The target is a Tll0287-like domain-containing protein from Alteromonadaceae.

Target sequence: MKTVLVGLVAGGLLFCPYAPATNTAQLKADAQAKVQTFAKTLKGELLTAINQGGLVNAIDVCNLKAPAIAAQLSTDGWSVKRTALRVRNPANAPDDWERNVLDYFSATMAKQPATPSIQATSVDAAPFRYMQTIKTGQMCLACHGSNVSADVQAALTKRYPQDQATGFKLGDLRGAFSLQYEGPR

Starting minibinder: MPRLLAVSAETEDGRRKLIFTFQDPDGDTYEIEIELPEDQRSYPEEFLRFLSEYFGVPFERLLEVVRRA

All structures and binding effects described here are computed predictions, not laboratory measurements.

## Trial 1: Leu51Ile

As a binder, the Leu51Ile variant is predicted to be inferior to the starting design. Leucine and isoleucine both only graze target Thr108 from this spot in the binder's first helix. Nearby, however, binder Glu46 stops packing against target Lys111, and binder Phe50 leaves target Thr108. Isoleucine branches close to the backbone, which may disturb how the helix sits.

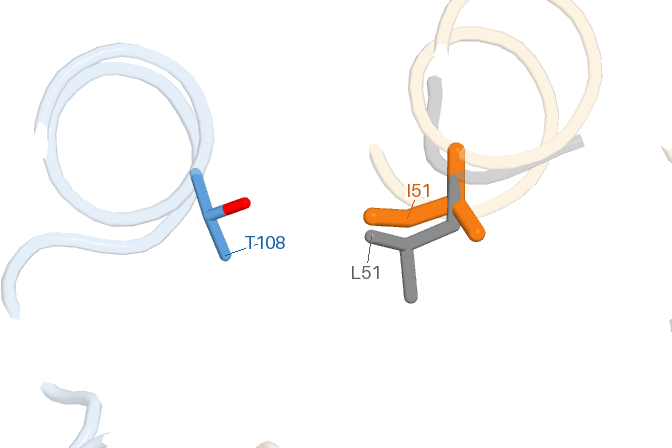
Leu51Ile near target Thr108, with the old side chain in gray, the new one in orange and target residues in blue. Throughout, dashed lines are the polar contacts of just the one model drawn; the text follows the consensus of the predictions, so the two can differ.

## Trial 2: Leu51Tyr

Modeled next is Leu51Tyr, and it appears to impair binding. The tyrosine reaches target Thr108 properly, and binder Ile34 picks up target Ile118. These gains do not explain the decline, though the site may have too little room for a ring.

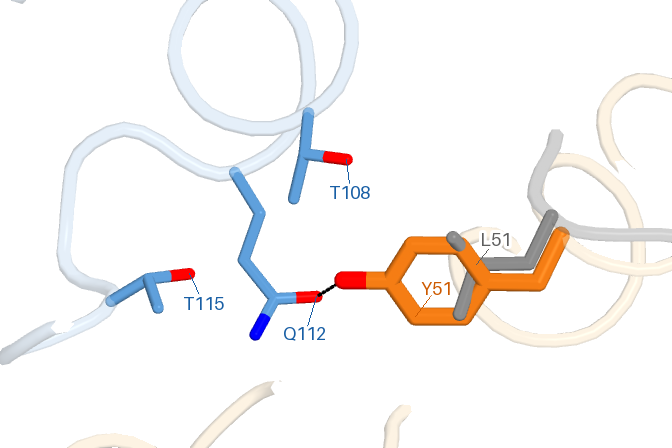
Leu51Tyr with target Thr108, Gln112 and Thr115.

## Trial 3: Glu35Phe

With Glu35Phe, the predicted interaction suffers. Glu35, in the binder's third strand, rests against target Pro116 and hydrogen bonds to target Ser117, both backbone to backbone and through a side chain. Phenylalanine gives all this up to lie against target Gln119. New contacts elsewhere, including binder Phe22 with target Tyr104, apparently cannot make up for the lost strand pairing.

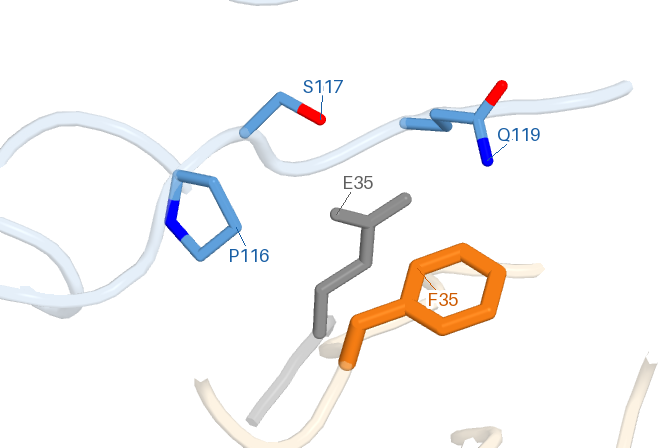
Glu35Phe with target Pro116, Ser117 and Gln119.

## Trial 4: Thr29Phe

Thr29Phe produces weaker predicted binding. Near the start of the third strand, threonine both shares a backbone hydrogen bond with target Val123 and nestles against it. Phenylalanine keeps only the bond, suggesting that the compact, strand-favoring threonine fits this neighbor better.

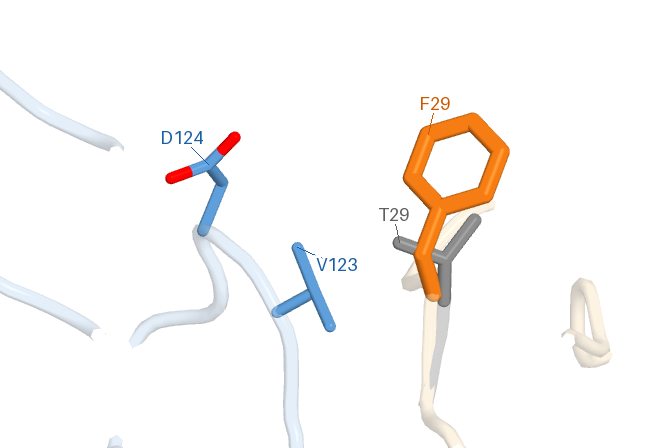
Thr29Phe with target Val123 and Asp124.

## Trial 5: Phe47Trp

The computed interface for Phe47Trp is worse than that of the running best, still the starting design. From the first helix, Phe47 touches target Thr108, Lys111 and Gln112. Tryptophan loses Thr108, as does binder Phe50, and binder Glu46 loses its packing and salt bridge with target Lys111. The larger ring probably pushes the two helices out of their close fit.

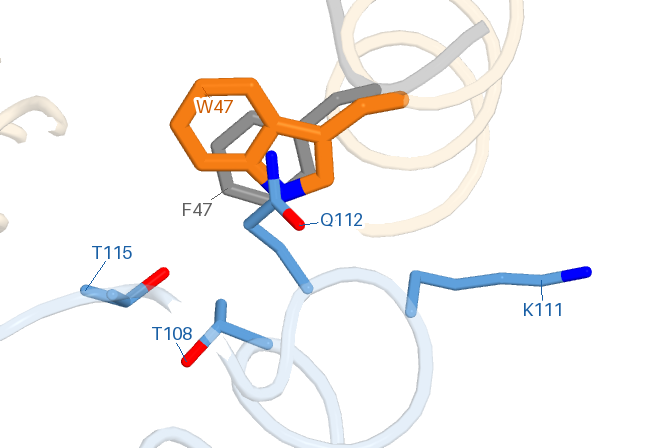
Phe47Trp with target Thr108, Lys111, Gln112 and Thr115.

## Trial 6: Phe50Glu

When it comes to Phe50Glu, predicted binding gets far worse. Phe50, also in the first helix, covers target Ala107, Thr108 and Lys111, whereas the glutamate variant cannot be placed reliably on the target. Despite the lysine's positive charge, this patch seems to need a nonpolar partner for its methyl and methylene groups.

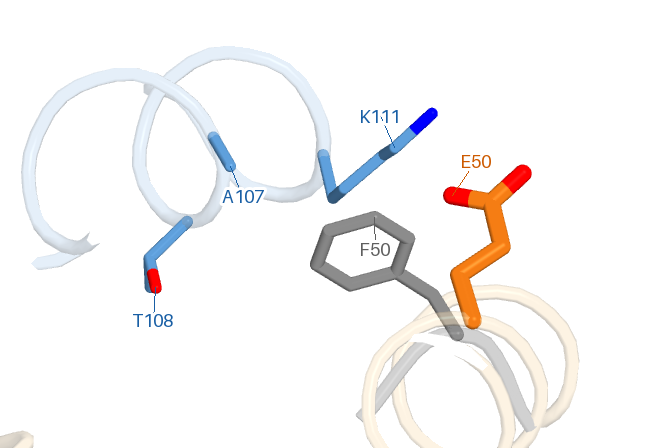
Phe50Glu with target Ala107, Thr108 and Lys111.

## Trial 7: Tyr30Phe

Tyr30Phe is predicted to make the binder superior to the running best. The third-strand tyrosine only brushes target Trp97, Tyr104 and the stretch from Thr121 to Val123. Phenylalanine settles against Trp97 and Tyr104, and binder Phe22 also gains contact with Tyr104. Removing the hydroxyl plausibly lets the ring enter this aromatic patch without burying a polar group. The substitution is carried forward.

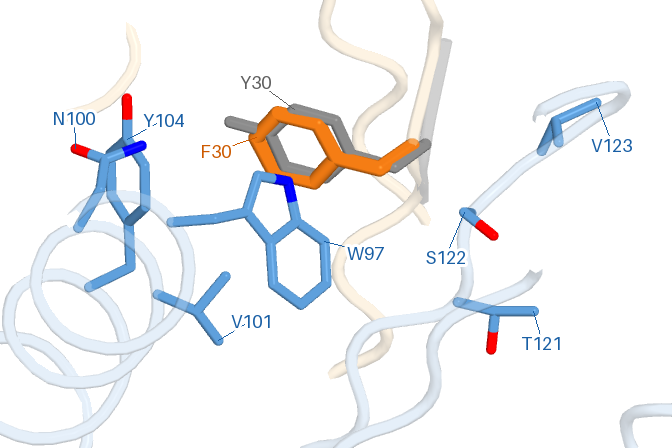
Tyr30Phe with target residues including Trp97, Tyr104 and Val123.

## Trial 8: Glu35Phe alongside Phe30

Here Glu35Phe is modeled on the new running best, and it again appears to impair binding. This time the ring stays against target Pro116, and binder Glu12 gains a salt bridge to target Lys28. The hydrogen bonds to target Ser117 vanish in both backgrounds, making their loss the likely cause.

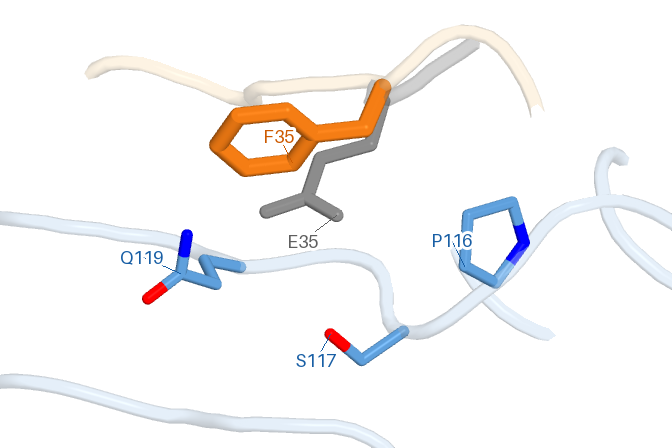
Glu35Phe with target Pro116, Ser117 and Gln119, the old binder laid onto the new pose.

## Trial 9: Phe55Tyr

The predicted interaction benefits from Phe55Tyr. This first-helix ring keeps its contact with target Tyr104 and adds a hydrogen bond to target Thr108. That bond seems to outweigh two packing losses, binder Phe30 with target Tyr104 and binder Ile32 with target Ala120. A hydroxyl can evidently be worth having where a partner is within reach. Tyr55 joins Phe30 in the running best.

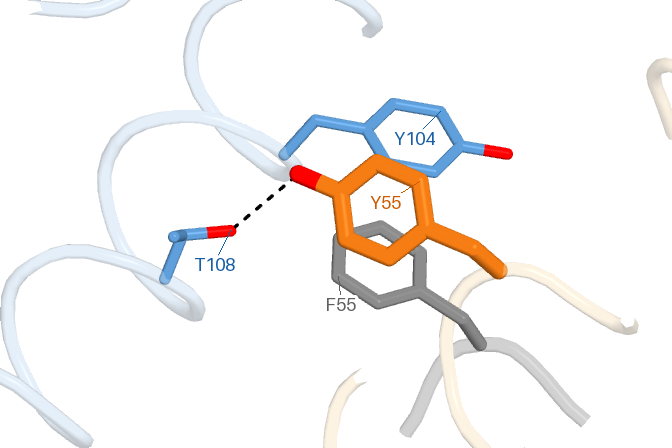
Phe55Tyr with target Tyr104 and Thr108.

## Trial 10: Tyr55Ile

Tyr55Ile yields much weaker predicted binding. Isoleucine keeps no stable contact with the target, giving up both Tyr104 and the hydrogen bond to Thr108. Binder Phe50 also loses target Thr108, and binder Glu33 drops a hydrogen bond to target Gln119. Being hydrophobic seems insufficient here without the reach of an aromatic ring.

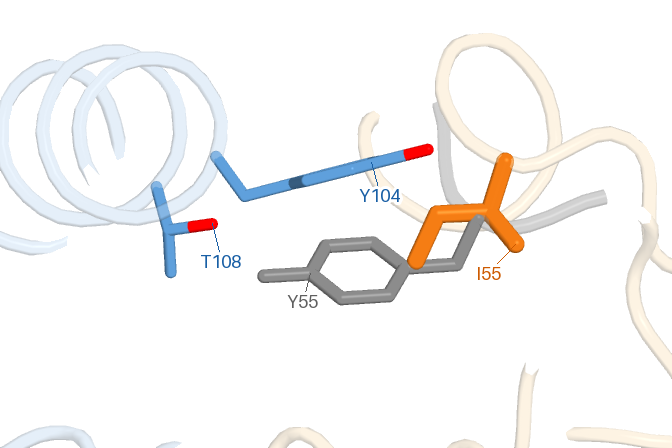
Tyr55Ile with target Tyr104 and Thr108.

## Trial 11: Glu31Tyr

Glu31Tyr is expected to leave the binder on par with the running best, so it is not kept. This third-strand position retains its backbone hydrogen bond to target Thr121 and its contact with target Val123. The ring adds packing against Thr121, while binder Glu33 loses a hydrogen bond to target Gln119. The extra surface brings no evident net gain.

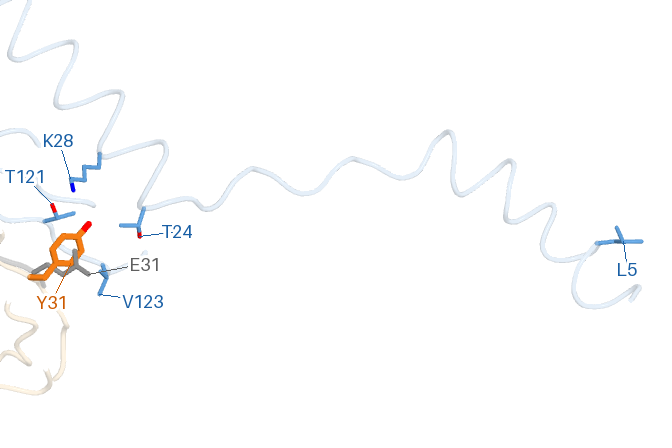
Glu31Tyr with target residues including Lys28, Thr121 and Val123.

## Trial 12: Glu31Ser

Modeling Glu31Ser suggests that binding is essentially unaffected, and the running best stands. The short serine loses target Val123 but preserves the backbone bond to target Thr121. That bond, which needs no particular side chain, may be this position's main contribution.

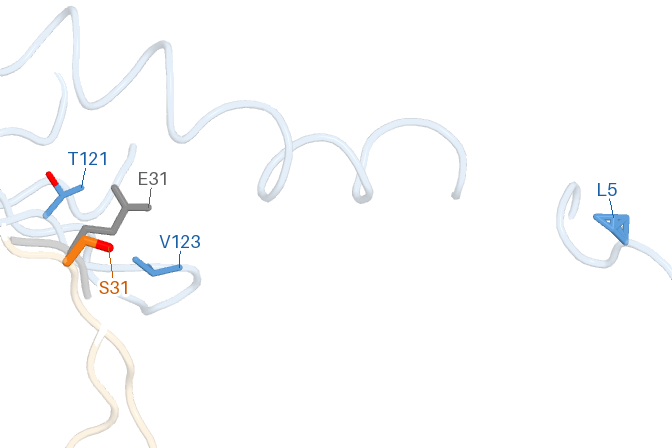
Glu31Ser with target Leu5, Thr121 and Val123.

## Trial 13: Leu51Trp

The predicted interaction suffers badly with Leu51Trp. Leucine hardly reaches target Thr108, yet with tryptophan in its place no dependable binding arrangement emerges. Together with the isoleucine and tyrosine results, this suggests that leucine's shape supports the binder's own packing and positions the helix for its neighbors.

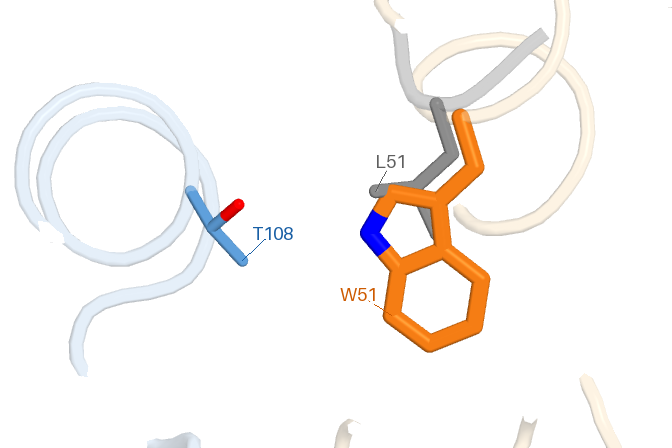
Leu51Trp with target Thr108.

## Trial 14: Ile34Leu

What Ile34Leu produces is weaker computed binding. Isoleucine touches target Thr108 from the third strand, and leucine keeps that contact while adding target Thr115 and Ile118. The contacts therefore do not account for the result. One possibility is that the beta-branched isoleucine holds the strand in shape better.

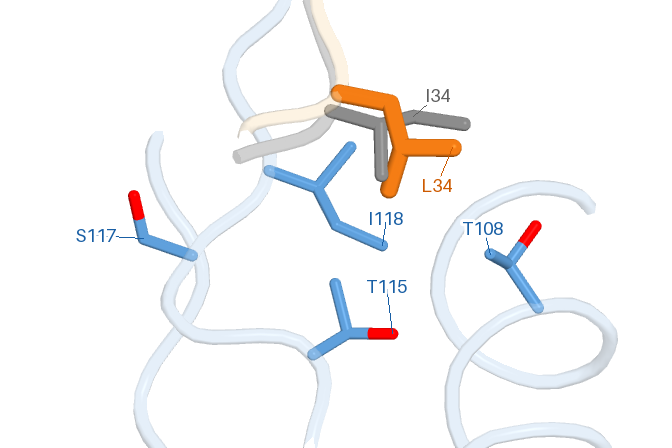
Ile34Leu with target Thr108, Thr115, Ser117 and Ile118.

## Trial 15: Glu35Gln

The modeled interface for Glu35Gln is about equal to that of the running best, which keeps its glutamate. Glutamine preserves the contact with target Pro116 and the hydrogen bonds to target Ser117. Set beside the phenylalanine trials, this implies that shape and hydrogen bonding matter more here than negative charge.

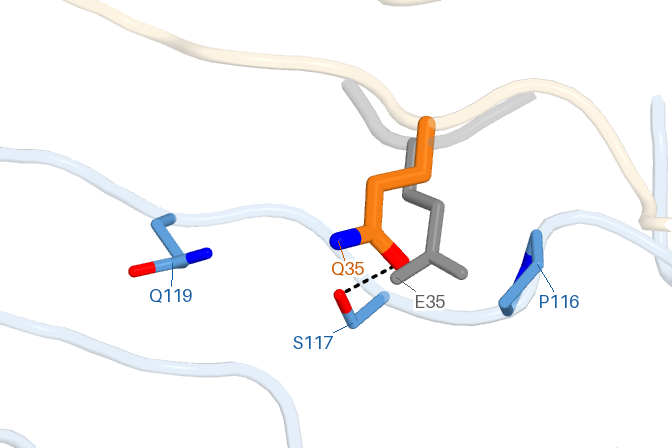
Glu35Gln with target Pro116, Ser117 and Gln119.

## Trial 16: Phe30Val

With Phe30Val, predicted binding gets worse. Valine only skims target Trp97, where phenylalanine sits snugly. Other contacts shift too: binder Tyr55 loses target Tyr104, for example, while binder Asp26 and Glu31 gain polar links to target Asn100 and Lys28, respectively. These apparently do not replace a ring that fills the space beside the tryptophan.

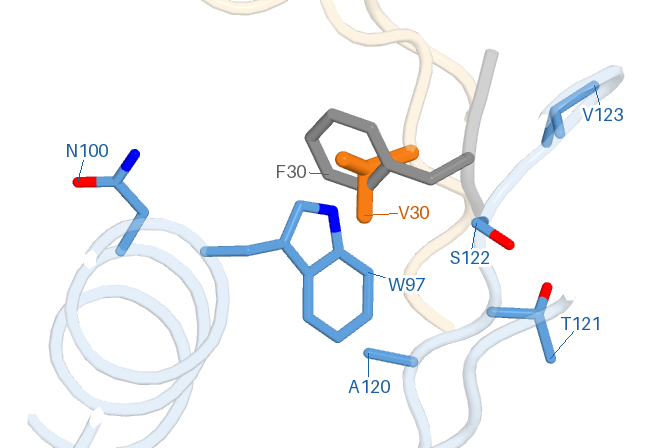
Phe30Val with target residues including Trp97, Ala120, Thr121 and Val123.

## Trial 17: Phe22Leu

In predicted binding, Phe22Leu is roughly level with the running best and is not carried forward. Either side chain reaches target Tyr104 from the binder's second strand. With leucine, binder Pro2 and Phe30 also touch that tyrosine, perhaps compensating for the smaller side chain. An aromatic ring seems optional here.

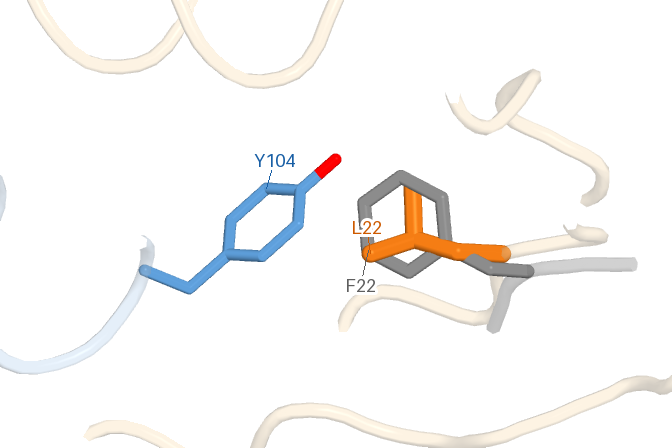
Phe22Leu with target Tyr104.

## Trial 18: Glu31Lys

When Glu31Lys is modeled, binding appears about the same, and the running best is unchanged. Lysine maintains the backbone bond to target Thr121 and the contact with target Val123. Tolerance of a reversed charge strengthens the inference that this position works mainly through its backbone.

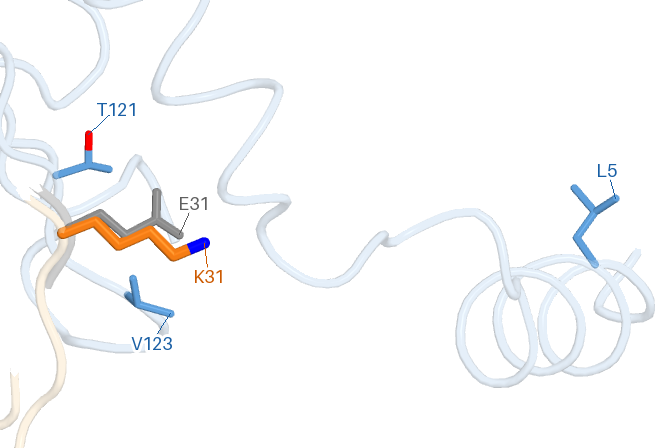
Glu31Lys with target Leu5, Thr121 and Val123.

## The resulting design

The best design overall carries Tyr30Phe and Phe55Tyr. It is predicted to bind far better than the starting design, and its interface is modeled with confidence.

Final sequence: MPRLLAVSAETEDGRRKLIFTFQDPDGDTFEIEIELPEDQRSYPEEFLRFLSEYYGVPFERLLEVVRRA

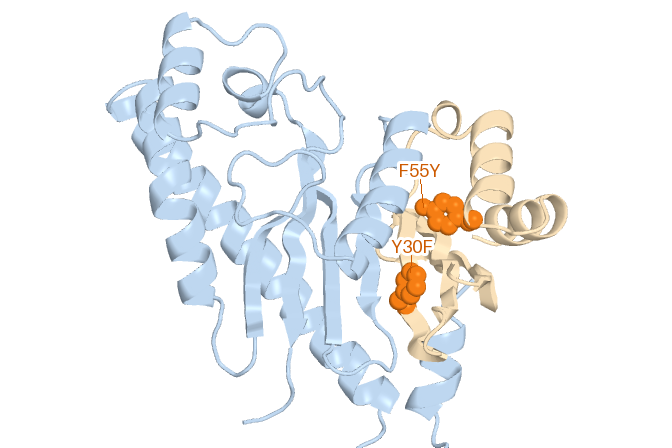
The whole final complex, with the target in pale blue, the binder in pale orange and the side chains from Tyr30Phe and Phe55Tyr as orange spheres.

## What this target wants

The predictions favor a binder strand that pairs with the target's backbone, with binder residues 29, 31, 33 and 35 bonding to target Val123, Thr121, Gln119 and Ser117, respectively. Position 35 suits glutamate or glutamine, position 29 prefers threonine to phenylalanine, and position 34 prefers isoleucine to leucine. Position 31 accepts small, aromatic or charged side chains. Salt bridges from binder Glu33 to target Lys28 and binder Glu46 to target Lys111 are also modeled, though neither is tested directly.

Against the target's helix, the predictions favor well-fitted aromatic rings. On the binder, that means Phe30 beside target Trp97, Phe47 and Phe50 around target Thr108 and Lys111, and Tyr55 touching target Tyr104 while hydrogen bonding to Thr108. Binder Ile32 and Tyr54, both unvaried, also surround target Tyr104, along with phenylalanine or leucine at binder position 22.

The changes to avoid in the binder, by these predictions, are glutamate at 50, tryptophan at 47, phenylalanine at 35, and smaller branched side chains at 30 or 55. Leu51 is best left in place too, however little of the target it touches.